# Substitutions in a minibinder against an AraC-family regulator

The target was an AraC-family transcriptional regulator from Cyanobacteriota, possibly one domain of the full protein.

Target sequence: MRKIVRSLPIHNSSPLSTLTQQWEGITVEYSCMKAIGEFDFAMPRNTISVAFAPHDRVTWSVDGTASQTTALPPGSVFLYCEHDFVWHYREQVSEYINITLDQQLLNQVAVENSLSTPVEIEYRVIFPDNTILYIAQLLKAEIINKGLAGKVYTESLRNLLMIHLLRNYSFVLVKPQLGNKLLDTFKLNQVKNFIEENLAEDITIADMAAVVHISQFYFARAFKTATGESPYRYLTQRRIERAKIMLSVTRLAIAEVAYRVGFYNQSHFTAQFRKLTKVTPKQYRDGL

Starting design: GNQILISILKNKLKAASKLIKALENAEKLGLTEEQRESYKESKKILYKVFVNIFTDEVKRQARQ

Backbone model:
């Protein structure tokens, strides 16, 4: 199942662009944009991101965990692996590239280089790697130049990136049959109960996986297979449903409702509430 | 030993030569000045990639 991939929006008066190119086994998205408010996204498997522009301070979270605030040095690398990511604060110009690599080809390259399959690329964010940075700069130049160096060039760069990732950031996972054997009805109910009992808390995918003694690497896929939603999306839906009840039966301020159902701030809560219900929390309460 | 390392490095040099040739061909296509400078810079960056790759391979073989 494919994750939804979104380009960051263009939302100011300065010239900004998003360039997207799909070459064989590699999809490249290059974007420049002004500072934005809160933005959530999920990347496809095997997506590498390089942030070319520095940020003195960014606030972010992954998979519904507590937010973190760090610097974002120029050239910072992100290895996404089916995780839900949220920028909570980013007020400087962003320039970045997203590179999505085909899984079947990644496995083929692993075999050709005497590596076991199937391979998984590890999750890791905000770290330096000059080889990834340089390959990303080459792909940025090529998407800007509309692929003029040709198919051999882009496929060779893709292969270099794949080999580098396989040798430095991969592991071989012995996968059980996906879904049903890992999350039977009993285990699924245990996870759902844990989520309901801890909605307001900073619970993580690792916390959920631990309830049922499943590696977190398998858990998100198994959960989505069993429920149709990622663990983070499921948690968010449950928080919004509880918020609906609180809006209808209490007079708590909207900010207080957001806090009590586990959101970090009212702005994020309102965005998610509107996304799921098509109205703001205030509109929802007023329309009762 | 050294024979295994030499073989690995020869394959990487073949890959590097292929990439350099593609960039040189692109420069000859009657490009804008900006495109020509972009591909000249790309050649410099590509050398940095292969320096890193060769250095990493030497370190890996020394650990084996």
């Amino acid at each position: 199942m494919r994750k939804i991939v979104r380009s960051l929006p263009i939302h100011n008066s300065s010239p900004l662009s998003t360039l997207t190119q799909q070459w064989e086994g590699i999809t490249v998205e290059y974007s420049c944009m002004k500072a934005i408010g809160e933005f959530d996204f999920a990347m496809p498997r095997n997506t590498i991101s390089v942030a070319f522009a520095p940020h003195d301070r960014v606030t972010w979270s992954v998979d519904g965990t507590a937010s973190q605030t760090t610097a974002l040095p120029p050239g910072s690398v992100f290895l996404y692996c089916e995780h839900d990511f949220v920028w909570h604060y980013r007020e400087q110009v962003s320039e970045y590239i997203n590179i999505t690599l085909d899984q079947q080809l990644l496995n083929q390259v692993a075999v050709e280089n005497s590596l076991s399959t199937p391979v998984e690329i590890e999750y890791r964010v905000i770290f330096p790697d000059n080889t990834i940075l340089y390959i990303a700069q080459l792909l940025k130049a090529e998407i800007i130049n509309k692929g003029l160096a040709g198919k051999v060039y882009t496929e060779s760069l893709r292969n270099l990136l794949m080999i580098h990732l396989l040798r430095n950031y991969s592991f071989v996972l012995v996968k059980p049959q996906l879904g049903n054997k890992l999350l039977d009805t009993f285990k699924l109910n245990q996870v759902k109960n844990f989520i309901e009992e801890n909605l307001a808390e900073d619970i993580t995918i690792a916390d959920m996986a631990a309830v049922v003694h499943i590696s977190q690497f398998y858990f998100a896929r198994a959960f989505k297979t069993a429920t149709g939603e990622s663990p983070y999306r499921y948690l968010t839906q449950r928080r919004i449903e509880r918020a609906k009840i609180m809006l209808s039966v209490t007079r708590l301020a909207i900010a207080e409702v957001a806090y009590r159902v586990g959101f970090y701030n009212q702005s994020h809560f309102t965005a998610q509430f509107r996304k799921l219900t098509k109205v703001t929390p205030k509109q929802y309460r007023d329309g009762l | 030993g050294n024979q295994i390392l030499i073989s690995i490095l020869k394959n990487k040099l073949k890959a590097a030569s292929k990439l350099i040739k593609a960039l040189e061909n692109a420069e000859k296509l009657g490009l804008t000045e900006e495109q020509r400078e972009s591909y000249k810079e790309s050649k410099k960056i590509l050398y940095k990639v292969f320096v890193n790759i060769f250095t990493d391979e030497v370190k890996r073989q020394a650990r084996q």

All structures and rankings here were predicted by computation, and none was measured in an experiment.

The 64-residue binder laid two helices against a largely helical surface; every residue numbered above 100 below belongs to the target. On helix 1, L19 rested against target Y153, S156, L157 and L160, with A22 and L23 also meeting Y153. On helix 2, I45, L46, V49 and F50 covered target Y134, I135, L138 and L160. S38, Y39 and N52 supplied hydrogen bonds, and E57 formed a salt bridge with target R167. This design was the first incumbent, the best so far, on which variants were built.

## 1. V49Y

V49Y, in helix 2, ranked level with the incumbent and was not kept. Valine had packed against target Y134 and I135. Tyrosine also reached T131 and L160, and binder I45 picked up Q137, but F50 lost L160, so gains and losses may have cancelled.

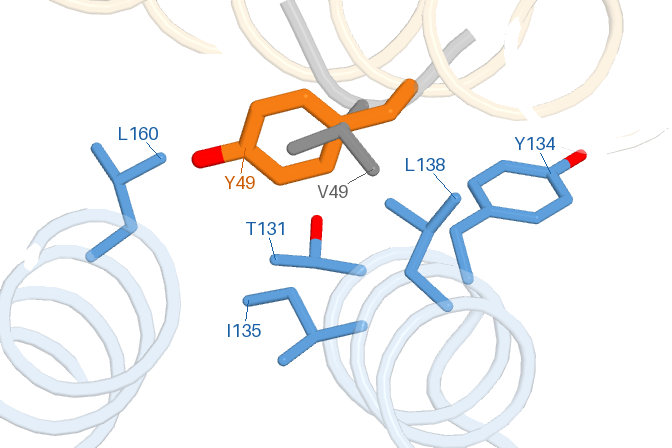
V49Y, with the old side chain in gray, the new one in orange, and target T131, Y134, I135, L138 and L160 in blue. The close-ups each come from a single predicted structure, whose polar contacts are dashed; only those that persist from model to model count as bonds in the text.

## 2. A26S

The helix 1 substitution A26S left the ranking essentially unchanged and was set aside. Serine lay against target A149 as alanine had, suggesting room for a small hydroxyl. A new contact between binder I53 and target L160 brought no evident benefit.

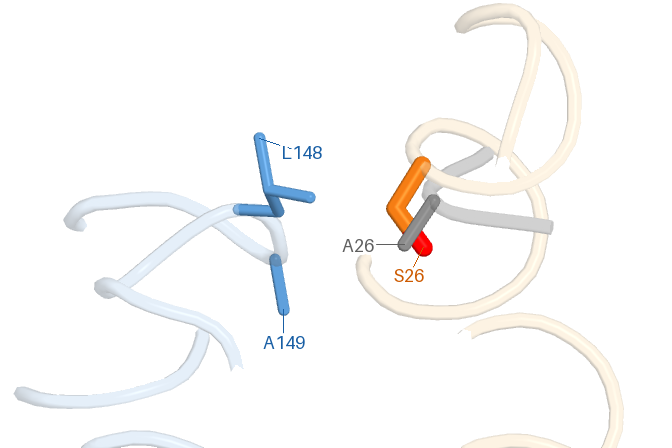
A26S beside target L148 and A149.

## 3. A22S and L46K

Together, A22S in helix 1 and L46K in helix 2 ranked far lower. A22 had met target Y153 and L46 had met L138, but the variant could not be placed reliably. Burying a charge against leucine was a plausible cause, although the serine may have contributed.

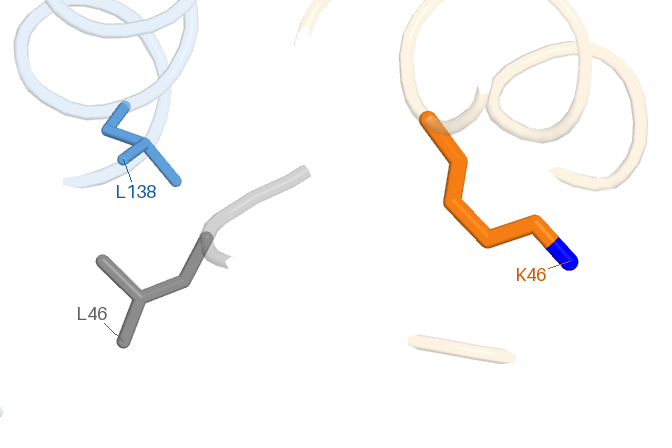
L46K near target L138, with the variant laid onto the earlier design's pose.

## 4. A26R and N52Y

The variant carrying A26R and N52Y fell far below the incumbent. R26 extended alanine's contact with target A149 to L148 and hydrogen-bonded to both backbones. On helix 2, Y52 exchanged asparagine's hydrogen bond to target T131 for one to N130, and packed against N130 and Y134. Binder Y39 stopped packing against target E142, but these changes did not readily explain so large a drop.

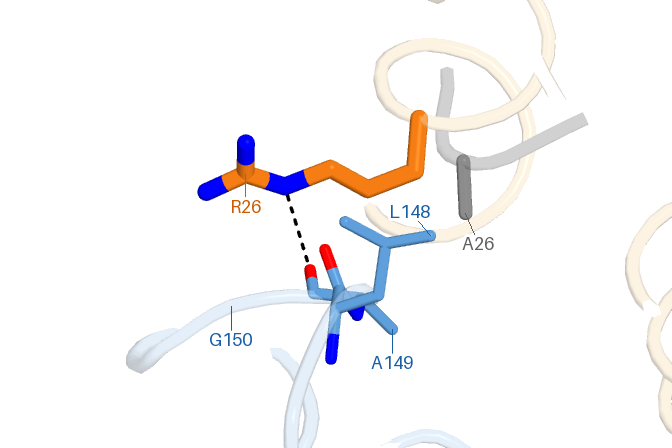
A26R beside target L148, A149 and G150.

## 5. A22M and S42L

Combining A22M with S42L gave a far lower ranking. Residue 22 moved from target Y153 to V152. On helix 2, S42 had only grazed the target, whereas leucine pressed against Y153, S156 and L157. The binder shifted, losing the hydrogen bonds from S38 to target N145 and from Y39 to E142. One or both larger side chains may have pushed it out of position.

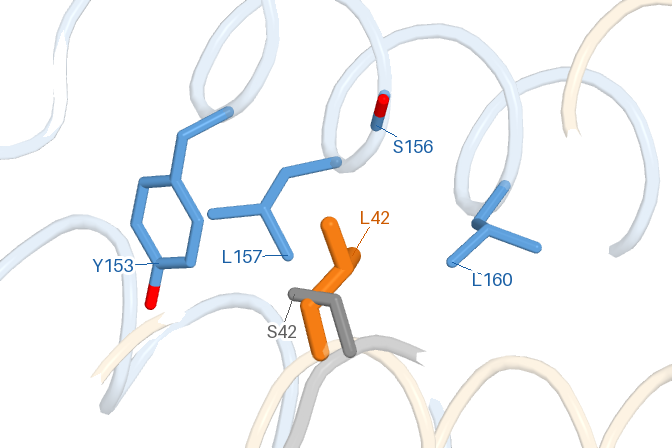
S42L with target Y153, S156, L157 and L160, the old binder laid onto the new pose.

## 6. I45H

With I45H in helix 2, the ranking held steady and the incumbent stayed. Histidine preserved isoleucine's packing against target Y134 and L138 and added a hydrogen bond to Q137, while binder Y39 lost its packing against E142. The position seemed to tolerate a polar ring without profiting from it.

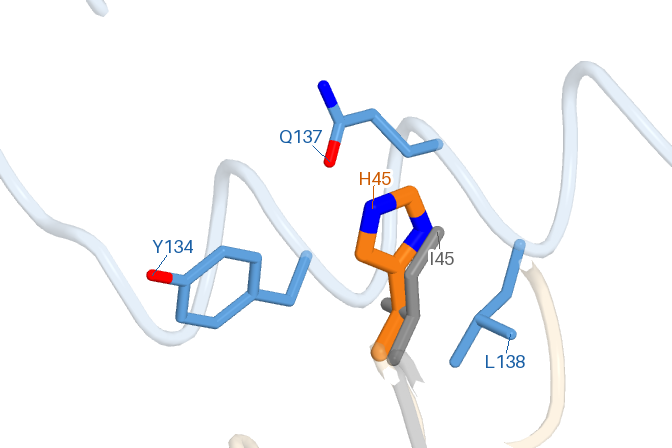
I45H beside target Y134, Q137 and L138.

## 7. E57T and R60Q

E57T and R60Q, late in helix 2, ranked about the same as the incumbent and were not adopted. T57 gave up the salt bridge to target R167, while Q60 replaced a close approach of like charges with a hydrogen bond to that arginine. Removing both an attraction and a repulsion may have balanced out.

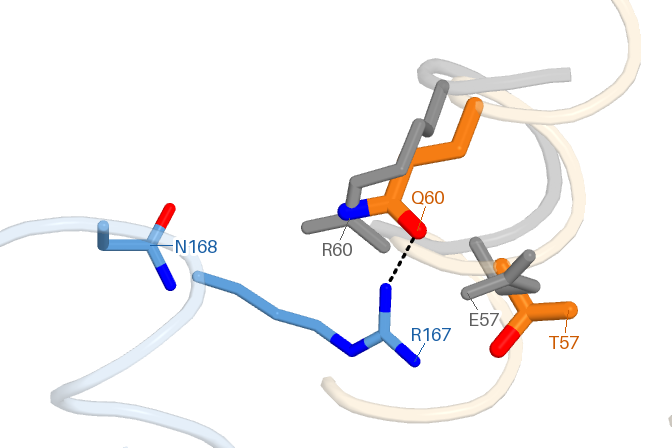
E57T and R60Q near target R167 and N168.

## 8. D56K

The helix 2 charge reversal D56K ranked higher and became the incumbent. Aspartate had only brushed target H164, whereas lysine packed against N168. Binder I53 gained target L160, and R63 gained packing against F194 and a salt bridge to D207, although N52 lost its hydrogen bond to T131. A longer, positive side chain may have better suited a region that included the acidic target residues D202 and D207.

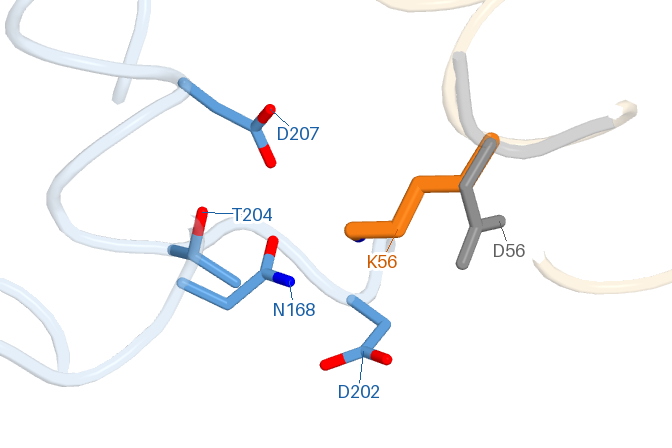
D56K with target N168, D202, T204 and D207, the old binder laid onto the new pose.

## 9. L46F and R63N

L46F with R63N, both in helix 2, ranked far below the new incumbent. Phenylalanine scarcely met target L138, where leucine had packed, and N63 lost arginine's contacts with F194 and D207. Binder F50 also left target L160, while N11 gained a hydrogen bond to N113. Poor fit of the ring, the missing salt bridge, or both could have been responsible.

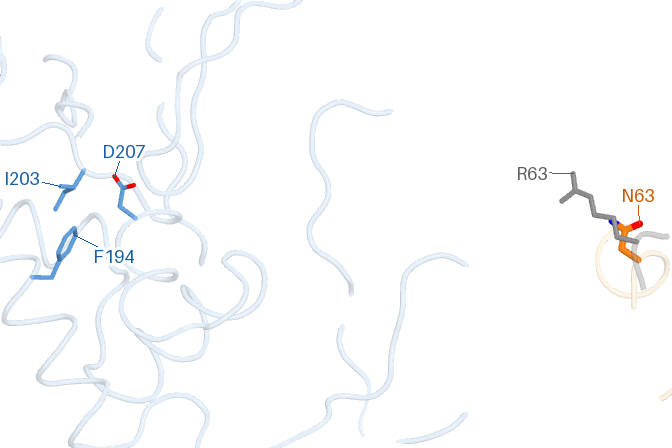
R63N near target F194, I203 and D207.

## 10. Q35F and K48W

Introducing Q35F and K48W into helix 2 sent the ranking far lower. Q35 had lightly touched target N145 and L148, and K48 had lain against Y134. No dependable binding arrangement emerged for the variant, so the contacts could not show which aromatic residue was at fault.

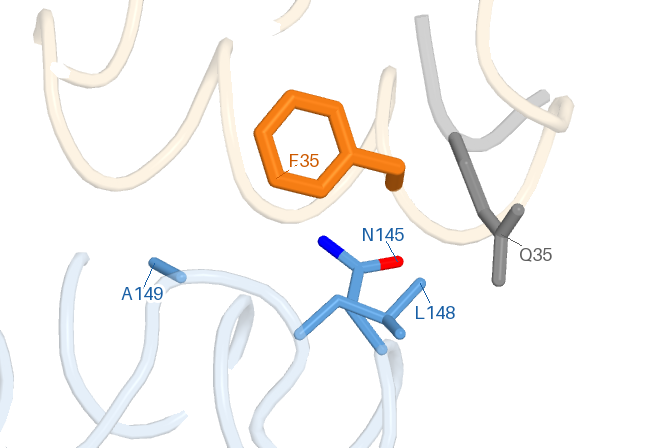
Q35F near target N145, L148 and A149, with the variant laid onto the earlier design's pose.

## 11. A26G

A26G ranked lower. Without the methyl group that had packed against target A149, glycine only skimmed L148 and A149, and the distant binder R63 lost F194 and D207. Since serine had been tolerated, a small side chain here probably helped packing, helix stability or both.

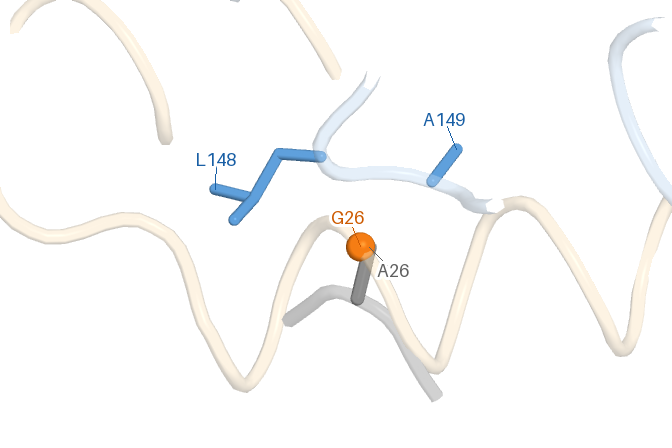
A26G beside target L148 and A149.

## 12. K18S

The ranking dropped with K18S in helix 1. In the incumbent, lysine lay against target V152, whereas serine made no lasting contact. The hydrocarbon stretch of lysine likely provided packing that serine was too short to supply.

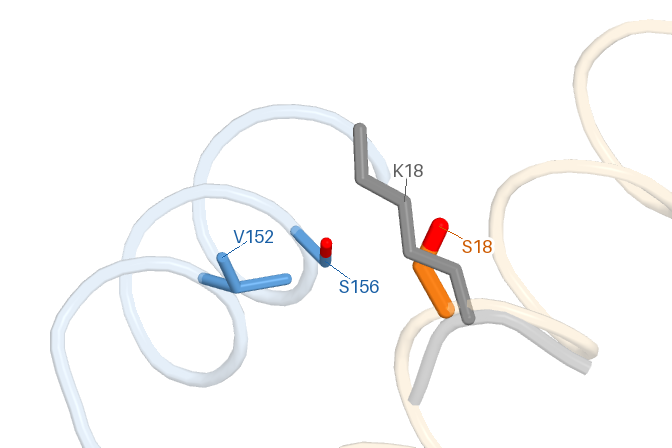
K18S near target V152 and S156.

## 13. R60V and R63F

R60V and R63F, at the end of helix 2, together ranked lower. Both arginines had formed salt bridges with target D207; R60 had also hydrogen-bonded to N168, and R63 had packed against F194. Neither hydrophobic replacement held a contact. These losses apparently outweighed any relief of the repulsion between binder R60 and target R167.

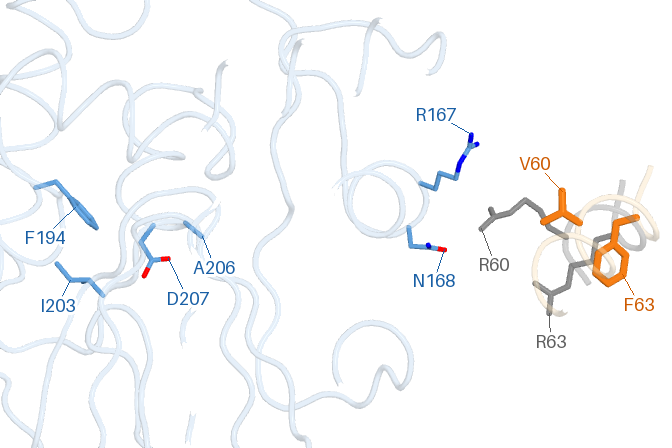
R60V and R63F with target R167, N168, F194 and D207.

## 14. K48P and K56D

Pairing K48P with the reversion K56D produced a far lower ranking. P48 still met target Y134, but D56 lost lysine's contact with N168. Binder L46, R60 and R63 lost contacts with target L138, N168 and F194, respectively, while N52 regained its bond to T131. Proline may have distorted helix 2, compounding the removal of an earlier gain.

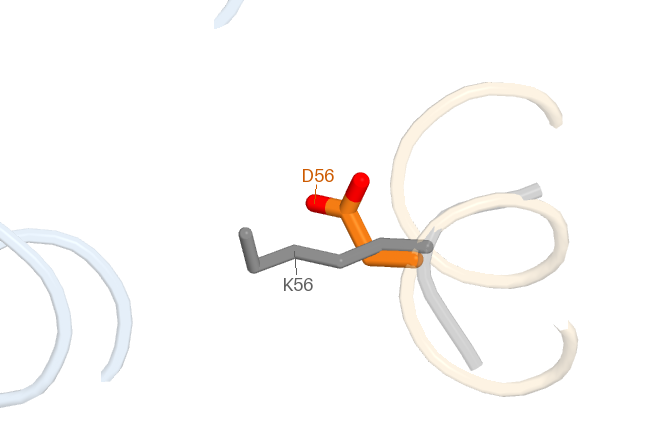
K56D, with the old binder laid onto the new pose and no target residue close enough to draw.

## 15. L46D

On its own, L46D ranked far lower. Leucine had packed against target L138, and with aspartate the binder had no reliable placement. Alongside the variants containing lysine or phenylalanine here, this suggested a need for both hydrophobicity and a leucine-like shape, though only aspartate was tested alone.

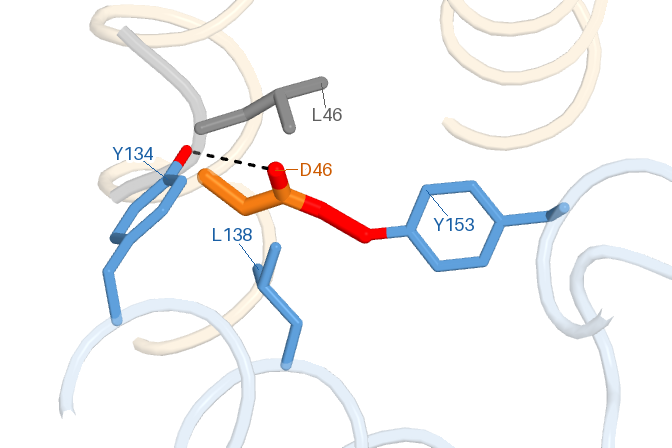
L46D near target Y134, L138 and Y153.

## 16. N11S

N11S, in helix 1, made no appreciable difference to the ranking and was not retained. Neither asparagine nor serine engaged the target consistently, so there was probably little to gain or lose.

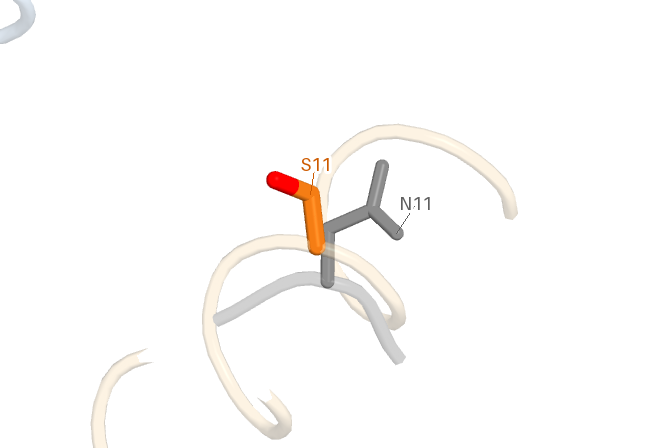
N11S, with no target residue close enough to draw.

## 17. N11S and K12Y

N11S combined with K12Y ranked higher, and both were carried forward. Neither helix 1 position had held a steady contact in the incumbent. Now Y12 packed against target L160 and I163, while S11 met I163 and hydrogen-bonded to N113. Binder I4 reached target L115, and S7 and I8 reached N113, although I53 left L160. The aromatic ring plausibly drew the start of the helix onto this hydrophobic patch. Because N11S alone had been neutral, the gain appeared to require K12Y, though serine may have helped in its presence.

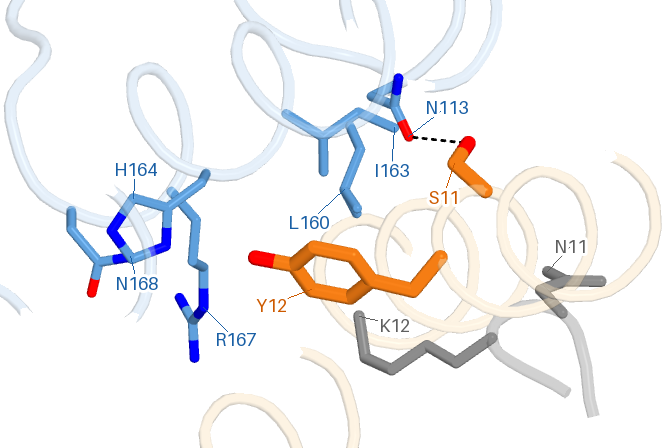
N11S and K12Y with target N113, L160, I163, H164, R167 and N168.

## The final design and what the target favors

The best design carried N11S, K12Y and D56K. It ranked far higher than the start, with a confidently predicted interface.

Final sequence: GNQILISILKSYLKAASKLIKALENAEKLGLTEEQRESYKESKKILYKVFVNIFTKEVKRQARQ

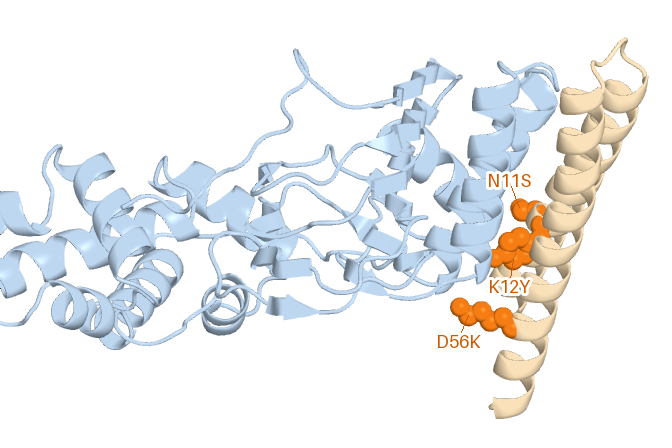
The final complex, with the target in pale blue, the binder in pale orange, and the side chains from N11S, K12Y and D56K as orange spheres.

The predictions favored a hydrophobic core, with binder L19, A22 and L23 around target Y153, and I45, L46, V49 and F50 across Y134, I135, L138 and L160. Every variant that replaced L46 ranked far lower, whereas positions 45 and 49 accepted histidine and tyrosine. Beside this core, binder S38 and Y39 hydrogen-bonded to target N145 and E142.

On helix 1, the preferred pattern was an aromatic residue at 12 against target L160 and I163, accompanied by serine at 11, a long side chain at 18, and alanine or serine at 26. Late in helix 2, the predictions favored lysine at 56 and polar or charged residues at 60 and 63. The contacts of K56 and R63 did not persist in the final interface, so their exact roles remained uncertain.

The predictions argued against aspartate at 46, glycine at 26, serine at 18, and a hydrophobic pair at 60 and 63. Added bulk at 22, 26, 35, 42, 48 or 52, lysine or phenylalanine at 46, and proline at 48 were also suspect, although each was seen only alongside a second substitution.